# Tuning a minibinder against a DUF3276 family protein

The target, a DUF3276 family protein from Bacteroidota: MTDDKGIASIKVAAGKRTYFIDAKKTKEGATYLKLSESKRLDNGEYERHQIMIFEEDINNIVEALRKILPHFKTYKKPETKSKMEQIKEKFSNAYKPWTEEDDLKLTELFCEGKKAKELSEIFQRNVGAINSRIEKLELK

The starting 84-residue binder: SLEEQRARERALIIQILERIKAGTADMPFILRIQNQLSIFGLQVALFMLKNKRRHDPKQAPAYQRAIDSARRVLRRKQRAAAAQ

The site was an acidic helical stretch of the target, from Glu100 to Glu112, with Leu104, Thr107 and Cys111 among the glutamates, plus a patch from Lys136 to Leu139. The binder faced it with helices 1 and 3. Below, residues numbered 100 or higher are the target's, and all others are the binder's. Every structure and binding outcome here was computed rather than measured.

## Step 1: D26N and F47K

Asp26 sat in a loop without lasting target contact, while Phe47 on helix 3 touched Thr107, Cys111 and Leu139. Here the pair raised predicted binding greatly, and both mutations were carried forward. Lys47 kept Thr107 and Cys111 but left Leu139, and Asn26 stayed off the interface. Elsewhere, Leu17 reached Glu100 and Asn51 gained a hydrogen bond to Glu138. Lysine may suit this acidic surface, but the two mutations were not separated.

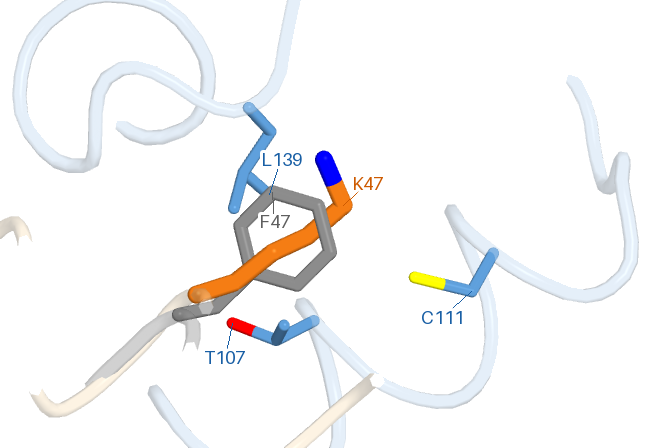
F47K beside Thr107, Cys111 and Leu139, with the old side chain gray, the new one orange and target residues blue. These views use one predicted model apiece and draw its polar contacts as dashes; the discussion ignores those that don't recur across predictions.

## Step 2: R10K

Arg10 on helix 1 formed salt bridges with Glu101 and Glu108 and lay against Leu104 and Lys105. With R10K in place, predicted binding was far weaker than for the best design so far. No reliable bound arrangement emerged. Charge alone was apparently insufficient, perhaps because lysine cannot span two glutamates as arginine's broad guanidinium group can.

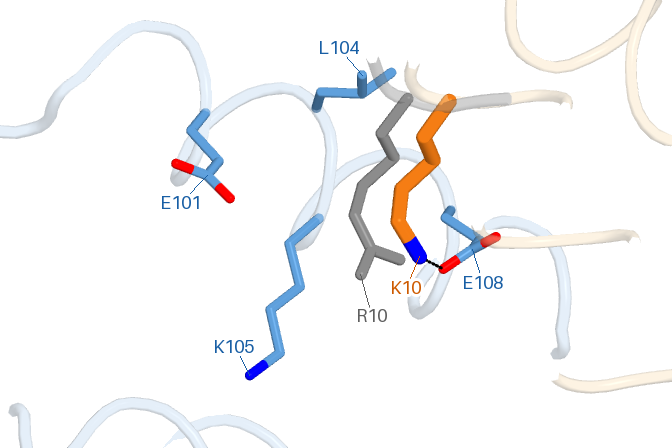
R10K with target residues Glu101, Leu104, Lys105 and Glu108.

## Step 3: I14R and R76E

Ile14 on helix 1 rested on Glu101 and Leu104; Arg76 on helix 4 had no consistent target partner. Introduced together, the mutations were neutral for modelled binding and were not kept. Arg14 only grazed those residues. Lys21 gained a salt bridge to Glu100 while Asn51 lost its bond to Glu138, so gains and losses may have cancelled.

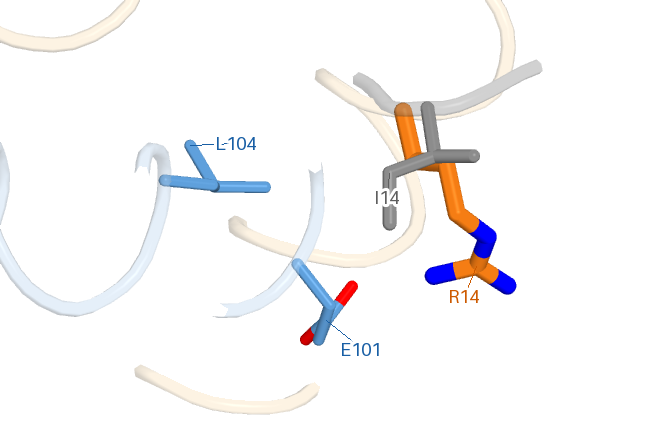
I14R beside the target's Glu101 and Leu104.

## Step 4: R6L

Arg6 on helix 1 leaned on Glu108 and formed a salt bridge with Glu112. When R6L went in, the prediction was much looser binding. The binder could not be placed with confidence, plausibly because leucine offers these glutamates neither charge nor hydrogen bonds.

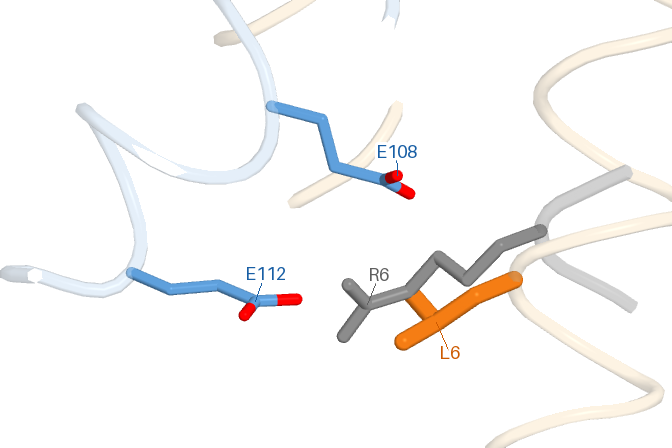
R6L with the target's Glu108 and Glu112.

## Step 5: K52E and R54M

On helix 3, Lys52 made a salt bridge with Glu100, and Arg54 made one with Glu138. Here the mutations lowered predicted binding sharply, leaving no dependable complex. Neither replacement can pair with a glutamate, and Glu52 might repel Glu100, though each mutation's share of the damage was unknown.

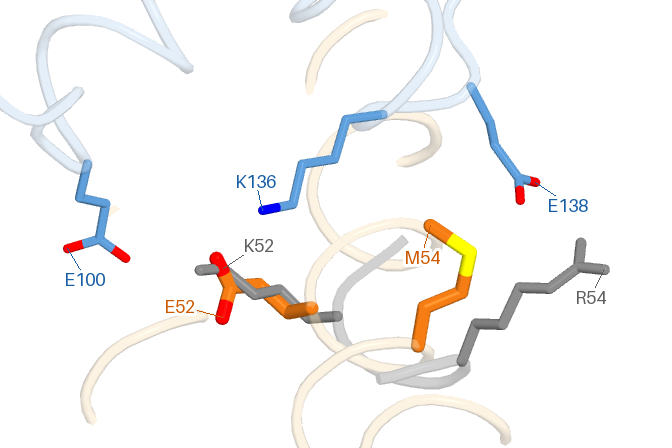
R54M and K52E with target residues Glu100, Lys136 and Glu138.

## Step 6: F40Y

Phe40 on helix 3 lay across Glu108, Cys111 and Glu112. With F40Y in place, computed binding was much weaker than for the best design so far. Tyr40 hydrogen-bonded to Glu112 and the backbone of Glu108 but no longer touched Cys111. New hydrogen bonds need not help: they replace bonds to water, and here may have drawn the ring off a better seat.

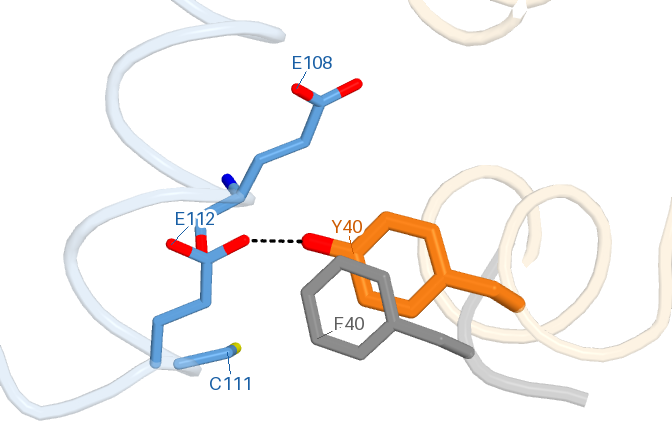
F40Y beside the target's Glu108, Cys111 and Glu112.

## Step 7: L17A

Leu17 on helix 1 touched Glu100. Introduced into this binder, L17A was a large predicted improvement, and it joined D26N and F47K in the best design so far. Ala17 made no lasting target contact, but Ile14 now reached Glu100 and Arg10 settled against Glu108. Removing a bulky, greasy group beside a carboxylate may have let helix 1 sit better.

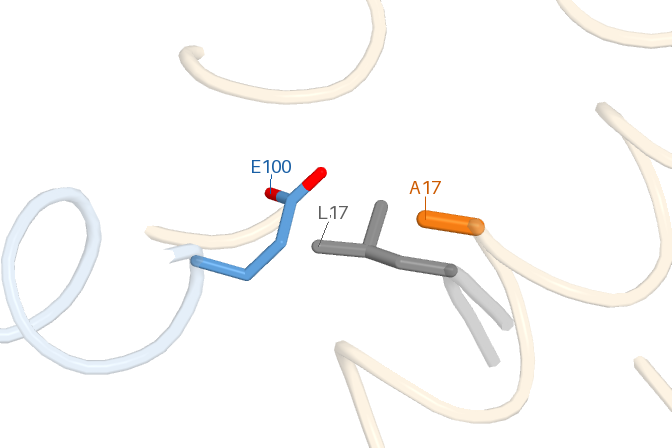
L17A next to the target's Glu100.

## Step 8: R6K and R10F

Arg6 paired with Glu112, and Arg10 with Glu101 and Glu108. When both were replaced, modelled binding became far looser, with no trustworthy placement. Phenylalanine cannot form salt bridges, and lysine has less reach than arginine, so either mutation could have been responsible.

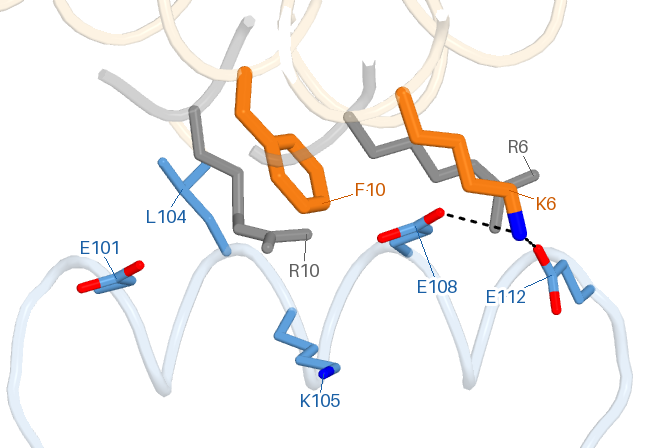
R10F and R6K with target residues Glu101, Leu104, Lys105, Glu108 and Glu112.

## Step 9: F40M

Phe40 now rested on Glu108 and Cys111. Here F40M lowered predicted binding. Met40 merely brushed Glu112, although Val44 picked up Leu104. A flexible chain probably covered this patch less well than the flat ring, and as with tyrosine, the contact with Cys111 disappeared.

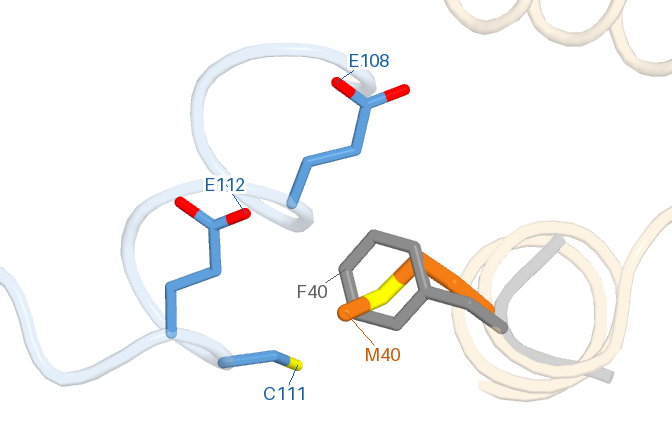
F40M with the target's Glu108, Cys111 and Glu112.

## Step 10: F40V and K52D

Phe40 covered Glu108 and Cys111, while Lys52 paired with Glu100. With both mutations in place, expected binding was far weaker than for the best design so far, and the binder's position was uncertain. Valine may have been too short, aspartate may have repelled Glu100, or both.

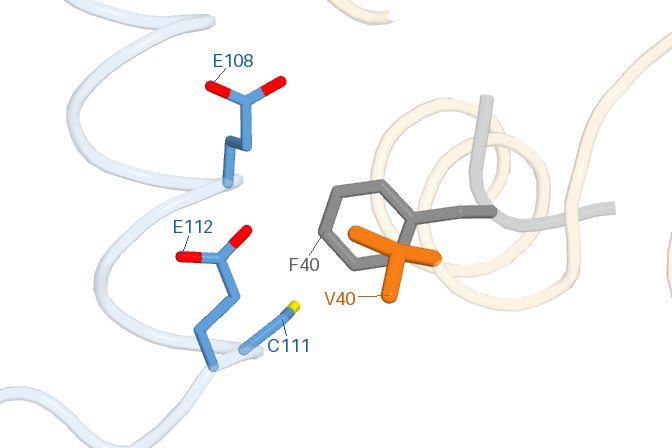
F40V beside the target's Glu108, Cys111 and Glu112.

## Step 11: R8A and F29E

Neither Arg8 on helix 1 nor Phe29 on helix 2 consistently touched the target. Introduced into this binder, the pair was neutral for predicted binding and was left behind. The new residues also stayed off the interface, which probably explains why such different chemistry was tolerated.

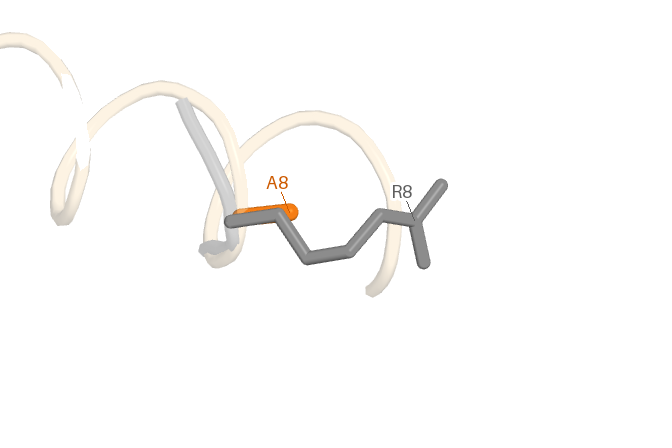
R8A, with no target residue near enough to be drawn.

## Step 12: V44M

Val44 on helix 3 sat against Thr107 and Glu108. When V44M went in, the prediction was looser binding. Met44 kept both partners and added Cys111, while Phe40 lost Cys111. The longer side chain seemed to crowd out its neighbor one helical turn away.

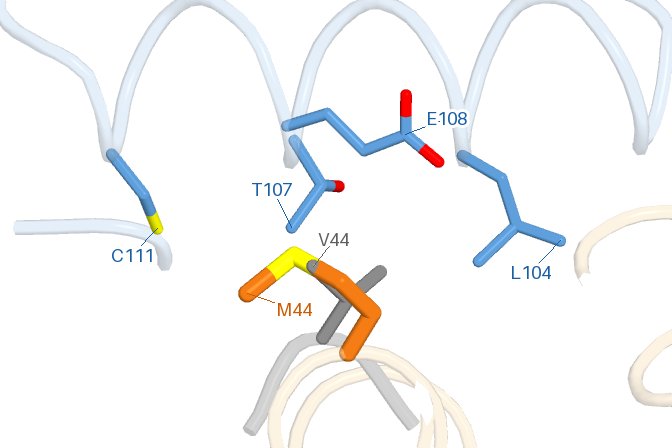
V44M with target residues Leu104, Thr107, Glu108 and Cys111.

## Step 13: K47I

Lys47 lay against Thr107 and Cys111. Here K47I kept predicted binding about steady, and lysine was retained. Ile47 touched only Thr107, suggesting that neither a positive charge nor contact with Cys111 was essential at this position.

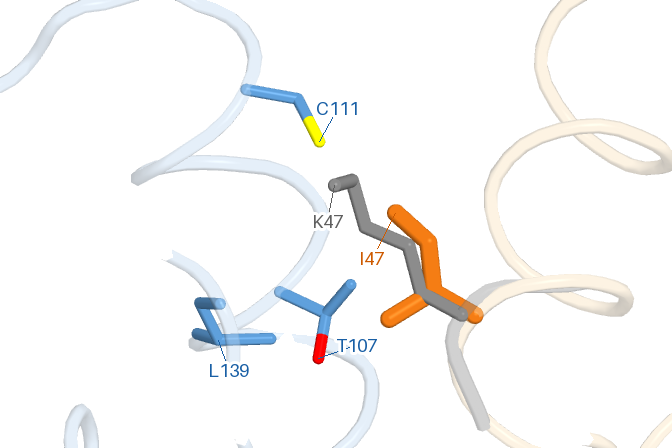
K47I beside the target's Thr107, Cys111 and Leu139.

## Step 14: R6N and K52Y

Arg6 and Lys52 made salt bridges at opposite ends of the acidic stretch, with Glu112 and Glu100 respectively. With both mutations in place, computed binding was much weaker than for the best design so far. No convincing complex emerged. Losing the positive charges was a likely cause, though their effects could not be separated.

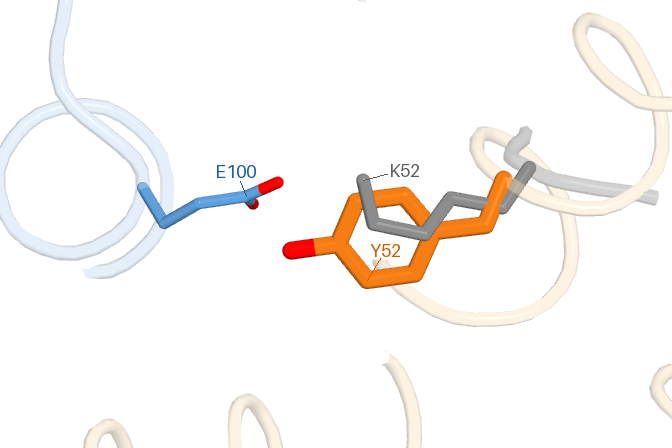
K52Y near the target's Glu100, with the variant overlaid on the earlier design's pose.

## Step 15: K47Y

Lys47 still touched Thr107 and Cys111. Introduced into this binder, K47Y was a major setback for predicted binding. Tyr47 kept both contacts and reached Leu139, as the original phenylalanine had. Since lysine and isoleucine both fared better, an aromatic ring probably fitted poorly here, although the contacts alone did not show why.

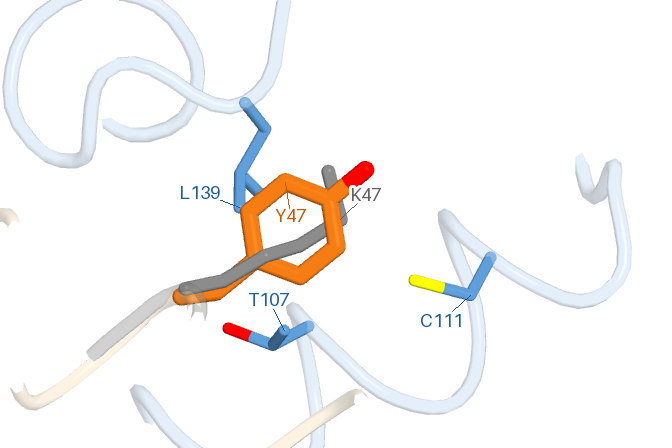
K47Y with the target's Thr107, Cys111 and Leu139.

## Step 16: N51S and K52Q

Asn51 on helix 3 touched Leu137 and hydrogen-bonded to Glu138 and the backbone of Lys136; Lys52 paired with Glu100. When both were replaced, modelled binding was far looser. Ser51 bonded to the backbone of Leu137 instead, and Gln52 held Glu100 by a hydrogen bond alone. Like charges also drew close, Arg10 to Lys105 and Glu18 to Glu100. Any of these shifts could have contributed.

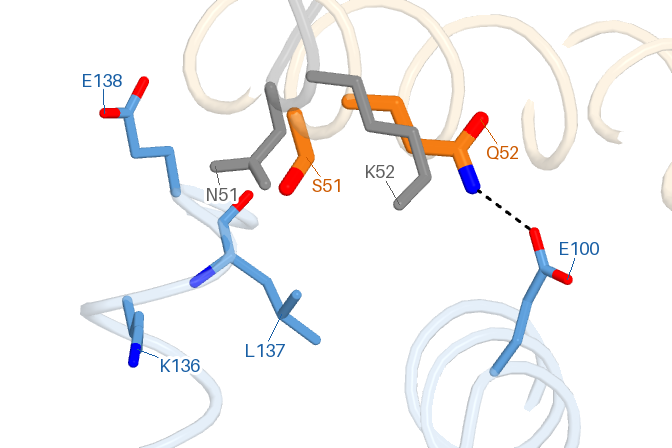
N51S and K52Q with target residues Glu100, Lys136, Leu137 and Glu138.

## Step 17: V44A

Val44 rested on Thr107 and Glu108. Here V44A lowered predicted binding greatly. Ala44 only skimmed Leu104 and Glu108, and Phe40 shifted from Cys111 to Glu112. With methionine also unfavorable, valine appeared to be the size that filled this space while keeping Phe40 seated.

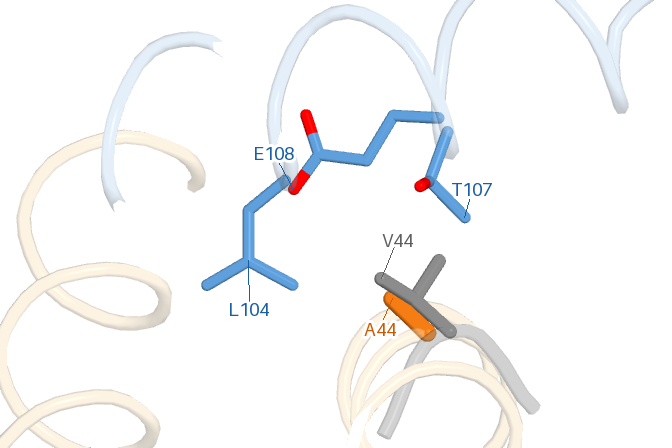
V44A beside the target's Leu104, Thr107 and Glu108.

## The resulting design and what the target wants

The best design overall came from step 7 and carried D26N, F47K and L17A. It was predicted to bind far better than the starting binder, with a confidently modelled interface.

Its sequence: SLEEQRARERALIIQIAERIKAGTANMPFILRIQNQLSIFGLQVALKMLKNKRRHDPKQAPAYQRAIDSARRVLRRKQRAAAAQ

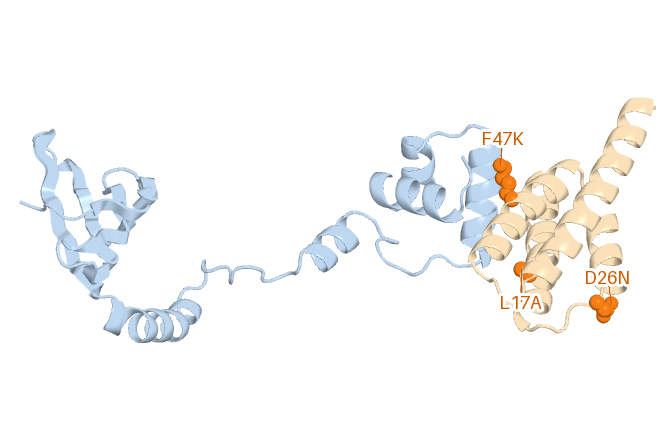
The final complex, with the target pale blue, the binder pale orange and side chains that differ from the start as orange spheres.

The predictions favored positive side chains facing the target's glutamates. The clearest cases were Arg6 against Glu112 and Arg10 between Glu101 and Glu108, where even lysine fell short. Lys52 at Glu100, Arg54 at Glu138 and the hydrogen bonds of Asn51 also looked worth keeping, though these were only changed in pairs.

Between the charges, the predictions favored a close fit: phenylalanine at 40 against Glu108 and Cys111, valine at 44, and a nonaromatic residue such as lysine or isoleucine at 47 against Thr107. Ile13, Ile14 and Met48 covered Leu104, and a small alanine was preferred to leucine at 17. The changes to avoid, by these predictions, were removing or reversing the salt-bridging charges, resizing position 44, putting a ring at 47, and pulling residue 40 off Cys111, even in exchange for new hydrogen bonds.